Engineer: The target is a reverse transcriptase-like protein from Terrabacteria group bacterium ANGP1. Its site is a largely helical surface with an adjoining loop.

Target sequence: MNAATLHAYVAAAEPASGRMGTGIVFTNAQGRPLRKIGRALPEGTNPGLAAFRGIVHALWTSRRLGCRRVVVHCQDREVVAQINGEDDVAEEYVGPYLEVRALLHAYRAARVEPGHQGRDDAHWLRVAHELANAAMDCEVDETVEDLPLWSTLVAERSTA

Starting minibinder, 75 residues: MEEEEEELEEELFRMFREQAREFARKEPSEETLKEFMKFFKEVVKEFNDSDDGRFFKYFVKYLYEYLKRRLKRKQ

This is the structural model for those sequences.
């Protein structure tokens, strides 16, 4: 019974001349880290698209785990505003936007929030940003670190 | 009984994302909307009554609403 809320912290890398990156940190409701992901994205991917892709990745990951409650925290406030209907969606983001909106219906309670003060939000967003930056320089496209609590959570869900 | 459908799901989702991008670039019109909905209704039938089917139905719903909003703005 994992009715507890899963948290995901998403950040894009600093723009550079090479590839782009996105970083994701999953935590439980108590702020304990579960999984860290760094993902390289094609050269020319702008930071907004990187943030969108990170949010999509986070929502698919938690959906496949069977989580019913999720909060995604995103560094890019403009992306969050577009997802939440506060701004018109830029044409280049329509695909991932639609994916996010559809995925949010897969949960009992799901939302996307801008990064803000409180608990460990600033810390985990900074870690996600560092993961995104590191991913740009890795030879592999994706680096995943599963912490002990992630393995426990996965084991609990595999009995379904 | 395993999740081998996960690979098929990812491939079909990639196709939908690509199609959505292409339609988002087109000039909105009543004919474009009808053509788009016909195509996606056929694909969505493949996932009827499943979690993936529900996802694709919402995806199509939001894309249709997005295209409708664009058409209204151009009038």
């Amino acid at each position: 019974m994992n009715a507890a809320t899963l948290h995901a912290y998403v950040a894009a890398a600093e723009p550079a001349s090479g590839r782009m990156g996105t970083g994701i940190v999953f935590t439980n409701a108590q702020g304990r880290p579960l999984r860290k992901i760094g993902r390289a994205l094609p050269e020319g991917t702008n930071p907004g698209l990187a943030a969108f892709r990170g949010i999509v990745h986070a929502l698919w990951t938690s959906r496949r785990l069977g989580c019913r409650r999720v909060v995604v925290h995103c560094q890019d406030r403009e992306v969050v505003a577009q997802i939440n209907g506060e701004d018109d969606v830029a044409e280049e983001y329509v695909g991932p936007y639609l994916e996010v909106r559809a995925l949010l219906h897969a949960y009992r309670a799901a939302r996307v929030e801008p990064g803000h003060q409180g608990r460990d939000d600033a810390h985990w967003l900074r870690v996600a940003h560092e993961l995104a930056n590191a991913a740009m320089d890795c030879e592999v496209d994706e680096t995943v670190e599963d912490l002990p609590l992630w393995s426990t959570l996965v084991a609990e869900r595999s009995t379904a | 009984m395993e999740e081998e459908e996960e690979e098929l799901e990812e491939e079909l989702f990639r196709m939908f994302r690509e199609q959505a991008r292409e339609f988002a670039r087109k000039e909105p019109s009543e004919e474009t909307l009808k053509e788009f909905m016909k195509f996606f209704k056929e694909v969505v039938k493949e996932f009827n009554d499943s979690d993936d089917g529900r996802f694709f139905k919402y995806f199509v719903k939001y894309l249709y609403e997005y295209l409708k909003r664009r058409l209204k703005r151009k009038q």

Analyst: All structures and binding changes here are computed, not measured. The starting binder has no reliable placement on the target, so its contacts are unknown.

Engineer: The first trial puts proline in place of Asp52 and phenylalanine in place of Tyr66, in binder helix 3. What is your verdict?

Analyst: Unfavourable; predicted binding goes down. The binder remains unplaced, so no contacts explain why.

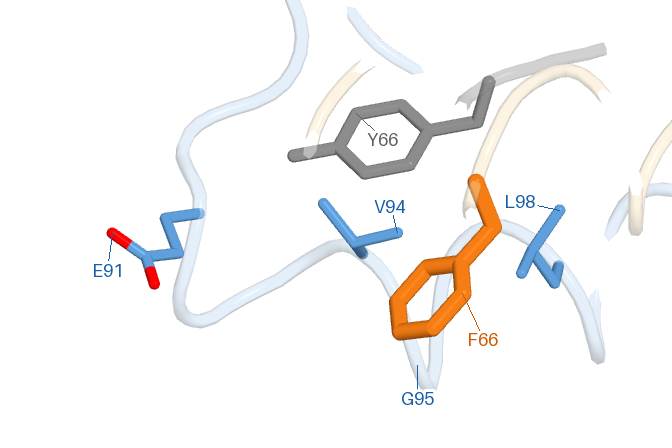
Phenylalanine (orange) in place of Tyr66 (gray), with target Val94 and Leu98 (blue). The close-ups each come from a single predicted structure, whose polar contacts are dashed; the text goes by what most predictions agree on, which may be fewer bonds.

Engineer: Is leucine in place of Phe59, also in helix 3, plus phenylalanine in place of Tyr66, expected to enhance or reduce affinity?

Analyst: It is expected to reduce it, again without a dependable pose. Both trials remove Tyr66's hydroxyl, but neither isolates that change.

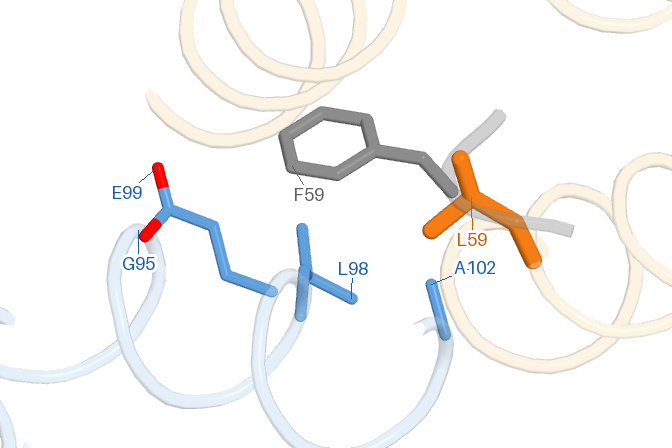
Leucine in place of Phe59, with target Leu98 and Glu99.

Engineer: Does the binder stick better with alanine in place of Glu6 and methionine in place of Phe13 in helix 1, plus proline in place of Asp51 in helix 3?

Analyst: No, predicted binding stays roughly level. Met13 only grazes target Trp60, and Pro51 target Arg63.

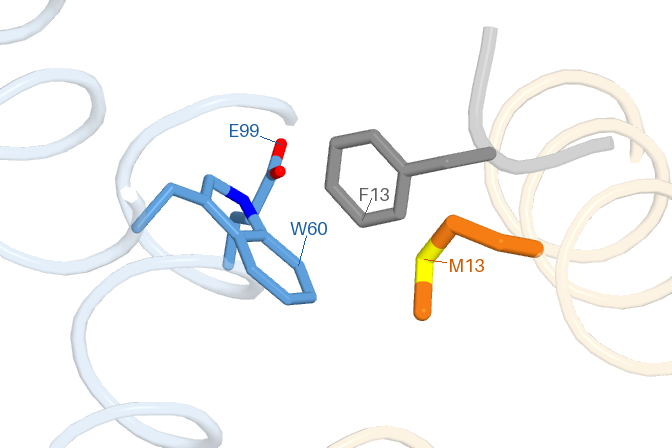
Methionine in place of Phe13, with target Trp60 and Glu99.

Engineer: True or false: with alanine in place of Glu6 and valine in place of Ala24, in helix 1, binding about equals the start's?

Analyst: True, as modelled. Placement stays uncertain, and the start remains the running best.

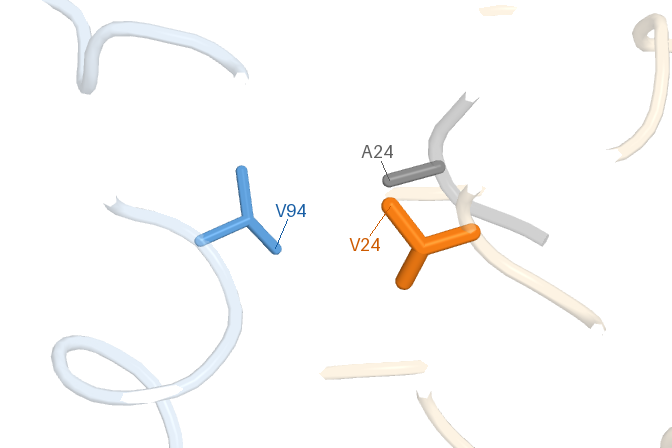
Valine in place of Ala24, with target Val94.

Engineer: What happens with glutamine in place of Ala20 in helix 1, plus tyrosine in place of Leu63 and arginine in place of Tyr66 in helix 3?

Analyst: Predicted binding weakens, with no trustworthy pose to explain it.

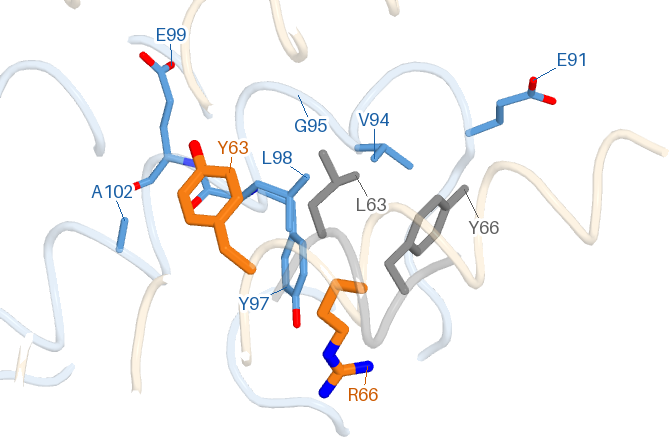
Arginine in place of Tyr66 and tyrosine in place of Leu63, with target Val94 and Leu98.

Engineer: Would leucine in place of Glu9 in helix 1, with glutamate in place of Tyr62 and histidine in place of Arg70 in helix 3, disrupt binding?

Analyst: No, predicted binding improves, making this the running best. Leu9 rests against target Trp60, while His70 has no stable contact. Glu62 forms a salt bridge with target Arg101 and a hydrogen bond to target His105. An acid plausibly suits that basic patch, though the three mutations share the credit.

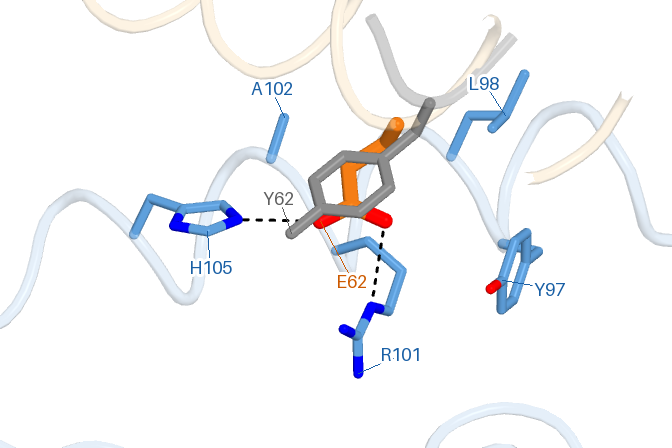
Glutamate in place of Tyr62, with target Arg101 and His105.

Engineer: Now Phe13 lacks a steady partner, and Arg73 in helix 3 pairs with target Asp88. What is your verdict on methionine in place of Phe13, tyrosine in place of Glu62 and lysine in place of Arg73?

Analyst: Unfavourable; computed binding falls. The pose becomes uncertain, perhaps because two salt bridges are disturbed together.

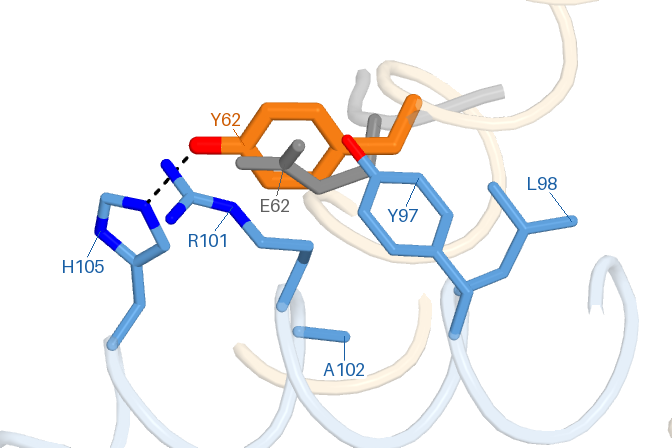
Tyrosine in place of Glu62, with target Arg101 and His105.

Engineer: Arg17 in helix 1 just brushes target Gly95. Should threonine in place of Arg17, with methionine in place of Phe13, enhance or reduce affinity?

Analyst: A large enhancement is expected, and both carry forward. Thr17 nestles against target Val94 and Gly95, and Met13 against target Glu99. Binder Arg21 and Arg25 also engage target Glu91. The shorter threonine may let helix 1 approach, but it is not tested alone.

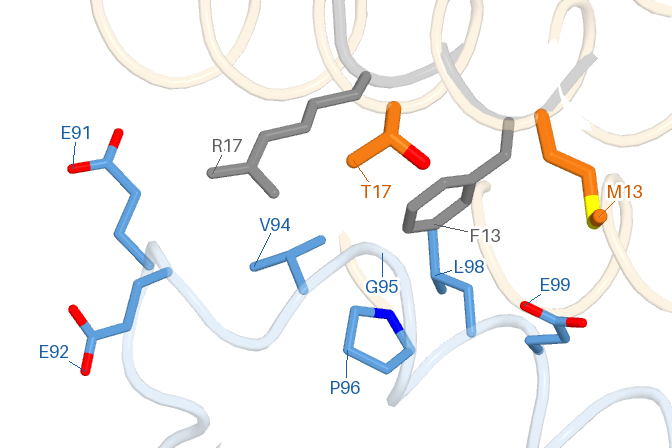
Threonine in place of Arg17 and methionine in place of Phe13, with target Val94, Gly95 and Glu99.

Engineer: Arg21 lies against target Glu91 and hydrogen-bonds to its backbone; Ala24 and helix 3's Arg54 have no consistent contacts. Do valine in place of both Arg21 and Ala24, and glutamine in place of Arg54, help it stick?

Analyst: Yes, predicted binding improves, and this becomes the running best. Of the three, only Val21 holds contacts, with target Glu91 and Val94. Its compact nonpolar side chain may suit the latter.

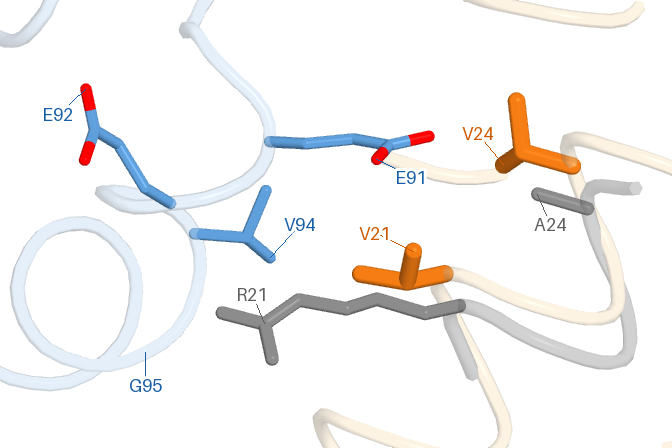
Valine in place of Arg21 and Ala24, with target Glu91 and Val94.

Engineer: Val21 and Tyr66 touch target Val94, and Glu62 holds target Arg101 and His105. True or false: proline in place of Val21, aspartate in place of Glu62 and histidine in place of Tyr66 leave binding about equal?

Analyst: False; modelled binding is far worse, with no reliable pose. Proline may distort helix 1, and aspartate may lack reach.

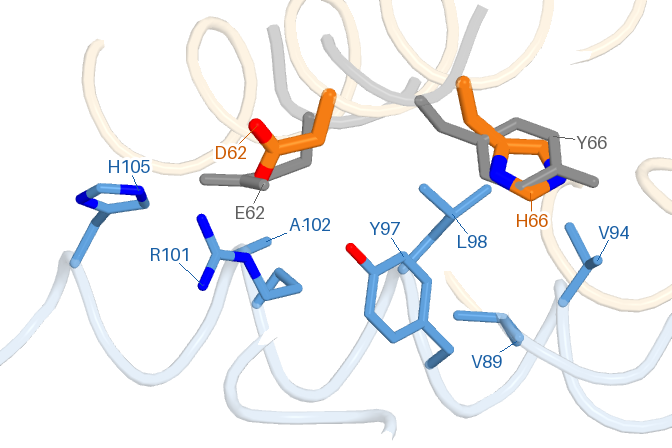
Aspartate in place of Glu62 and histidine in place of Tyr66, with target Val94 and Arg101.

Engineer: Arg25 pairs with target Glu91, and Tyr66 covers target Val94. What do asparagine in place of Arg25 and aspartate in place of Tyr66 do?

Analyst: They sharply weaken predicted binding. Placement turns uncertain, plausibly from losing a salt bridge and setting a charge beside a nonpolar surface.

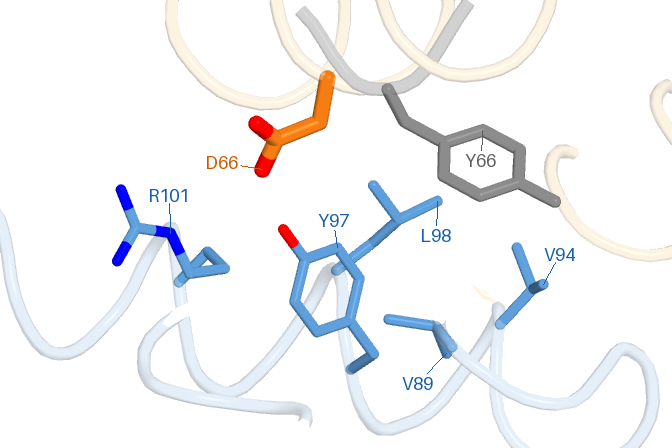
Aspartate in place of Tyr66, with target Val94 and Leu98.

Engineer: Unlike Glu62, Glu6 and helix 3's Val60 lack steady partners. Would alanine in place of Glu6, phenylalanine in place of Val60 and tyrosine in place of Glu62 disrupt binding?

Analyst: Yes, severely, in the prediction. Tyr62 hydrogen-bonds to target Arg101 and His105 but forms no salt bridge. The binder shifts, with helix 1 leaving target Val94 and meeting target Trp60 and Arg64. Phe60 finds no target partner and may crowd the binder's core.

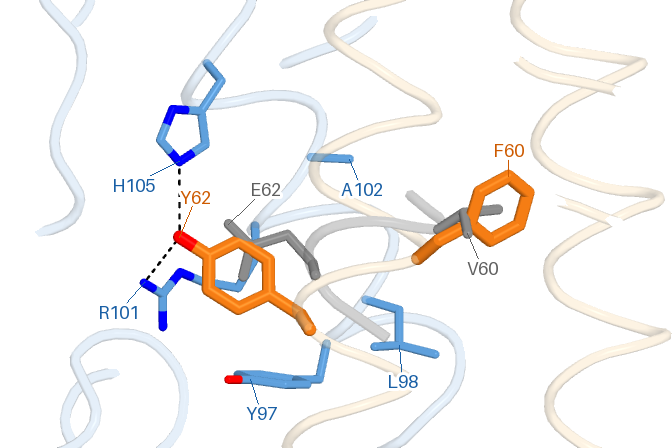
Tyrosine in place of Glu62 and phenylalanine in place of Val60, with target Arg101 and His105.

Engineer: Arg25 bridges to target Glu91, Asp52 skims target Trp60, and helix 3's Tyr58 contacts target Ala102 and His105. Does it stick better with lysine in place of Arg25, methionine in place of Asp52 and phenylalanine in place of Tyr58?

Analyst: No, predicted binding worsens. Lys25 and Met52 hold no contacts, and Phe58 keeps only target His105. Any of these losses could contribute.

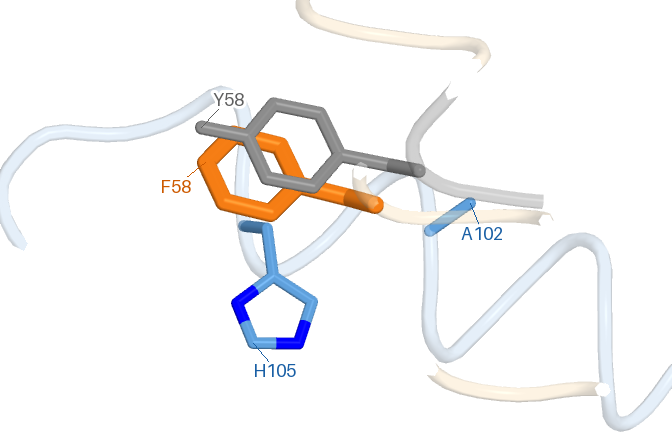
Phenylalanine in place of Tyr58, with target Ala102 and His105.

Engineer: True or false: just alanine in place of the unengaged Glu6 and tyrosine in place of the salt-bridging Glu62 match the running best?

Analyst: False; computed binding is worse. Tyr62 leans on target Arg101 and Ala102, and binder Arg69 loses its hydrogen bond to target Tyr97. Ala6 stays unengaged, so the missing charge pair seems the likelier cause.

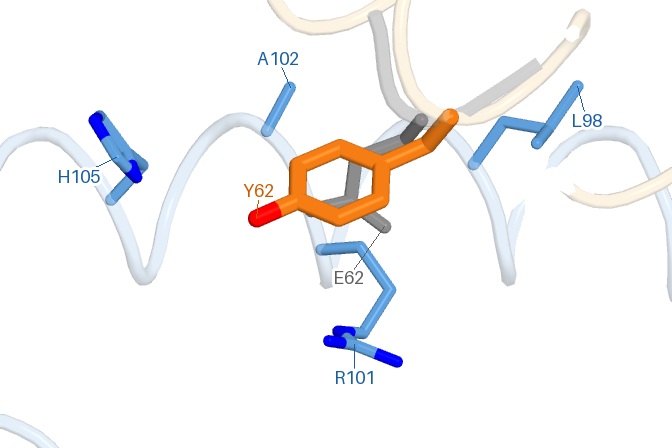
Tyrosine in place of Glu62, with target Arg101 and Ala102.

Engineer: Glu10 in helix 1 has no regular partner, while Asp51 touches target Arg63. Your verdict on leucine in place of Glu10, proline in place of Asp51 and tyrosine in place of Glu62?

Analyst: Very unfavourable; predicted binding drops steeply. Leu10 reaches target Trp60, Pro51 disengages, and Tyr62 hydrogen-bonds to target Arg101 and His105 without a salt bridge. Binder Phe55 and Phe59 lose target Glu99, suggesting poorer seating of helix 3.

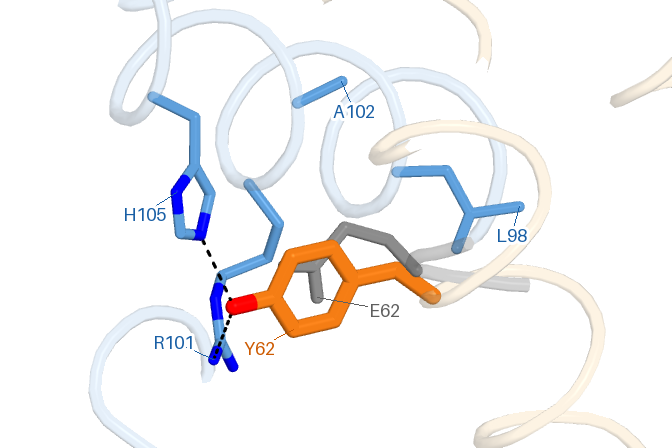
Tyrosine in place of Glu62, with target Arg101 and His105.

Engineer: Phe59 sits on target Leu98 and Glu99, and Tyr66 on target Val94. Should alanine in place of Phe59 and leucine in place of Tyr66 enhance or reduce affinity?

Analyst: A large reduction is expected. Leu66 retains target Val94, but Ala59 scarcely reaches target Leu98 and Ala102, and the binder moves. Removing the central ring probably leaves a gap.

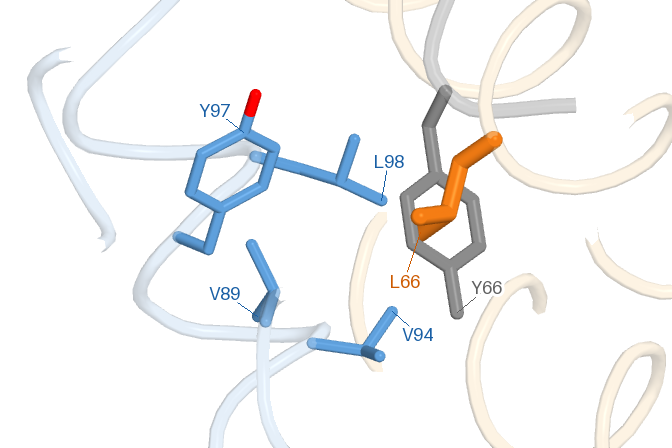
Leucine in place of Tyr66, with target Val94 and Leu98.

Engineer: Does it stick better with leucine in place of Glu10 and lysine in place of both Gln19 in helix 1 and Phe40 in helix 2? None of the originals steadily touches the target.

Analyst: No, modelled binding is much worse. Leu10 meets target Trp60, neither lysine engages, and Thr17 and Val21 lose target Val94. Lys40 may destabilise the binder's core, though the contacts cannot establish that.

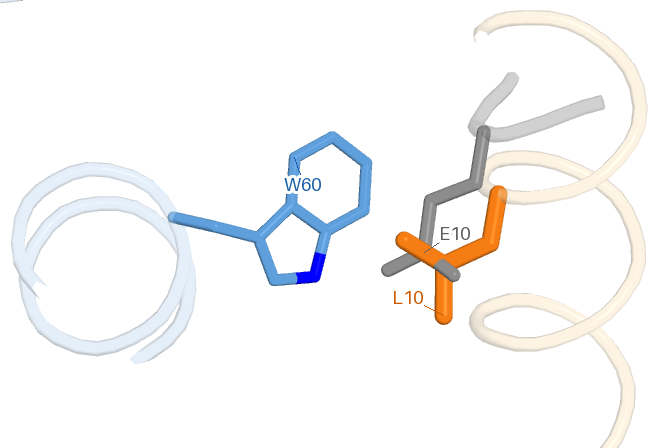
Leucine in place of Glu10, with target Trp60 and the old binder overlaid on the new pose.

Engineer: Would leucine in place of Arg25, glutamine in place of Glu62 and alanine in place of Arg73 disrupt binding? The originals pair with target Glu91, Arg101 and Asp88, respectively.

Analyst: Yes, predicted binding suffers greatly. All three salt bridges vanish, Leu25 and Gln62 make only glancing contacts, and the pose shifts. Those charges probably help align the binder together.

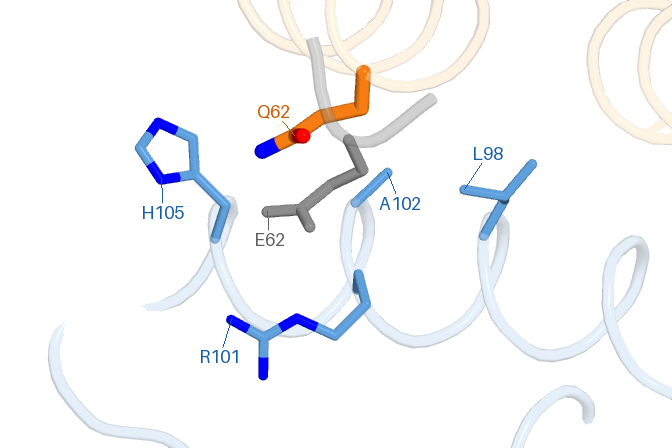
Glutamine in place of Glu62, with target Leu98 and Arg101.

Engineer: Which design is best overall?

Analyst: The ninth trial's, carrying Leu9, Met13, Thr17, Val21, Val24, Gln54, Glu62 and His70. It has a confidently modelled interface and is predicted to bind far better than the start.

Final sequence: MEEEEEELLEELMRMFTEQAVEFVRKEPSEETLKEFMKFFKEVVKEFNDSDDGQFFKYFVKELYEYLKRHLKRKQ

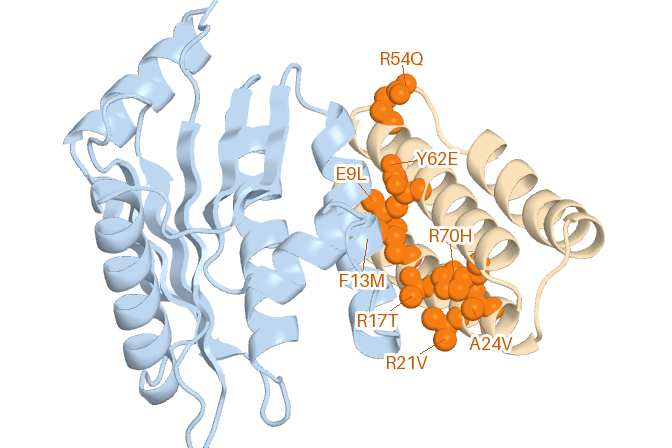
The final complex, with the target pale blue, the binder pale orange and side chains differing from the start as orange spheres.

Engineer: What does this target want from a binder?

Analyst: The predictions favour close packing bordered by complementary charges. On binder helix 1, compact Thr17 and Val21 fit around target Val94, and flexible Met13 meets target Glu99. On helix 3, bulky Phe55, Tyr58, Phe59, Leu63 and Tyr66 cover the target helix from Val94 to His105.

They also favour glutamate at binder position 62 for target Arg101 and His105, and arginines at 25, 69 and 73 for target Glu91, Tyr97 and Asp88, with Asp51 beside target Arg63.

Although every trial combines mutations, the predictions argue against replacing Glu62 or Arg25, shrinking Phe59 or Tyr66, or putting proline or a possibly buried charge inside a helix. Extra contacts with target Trp60 do not appear to compensate for losing the central packing.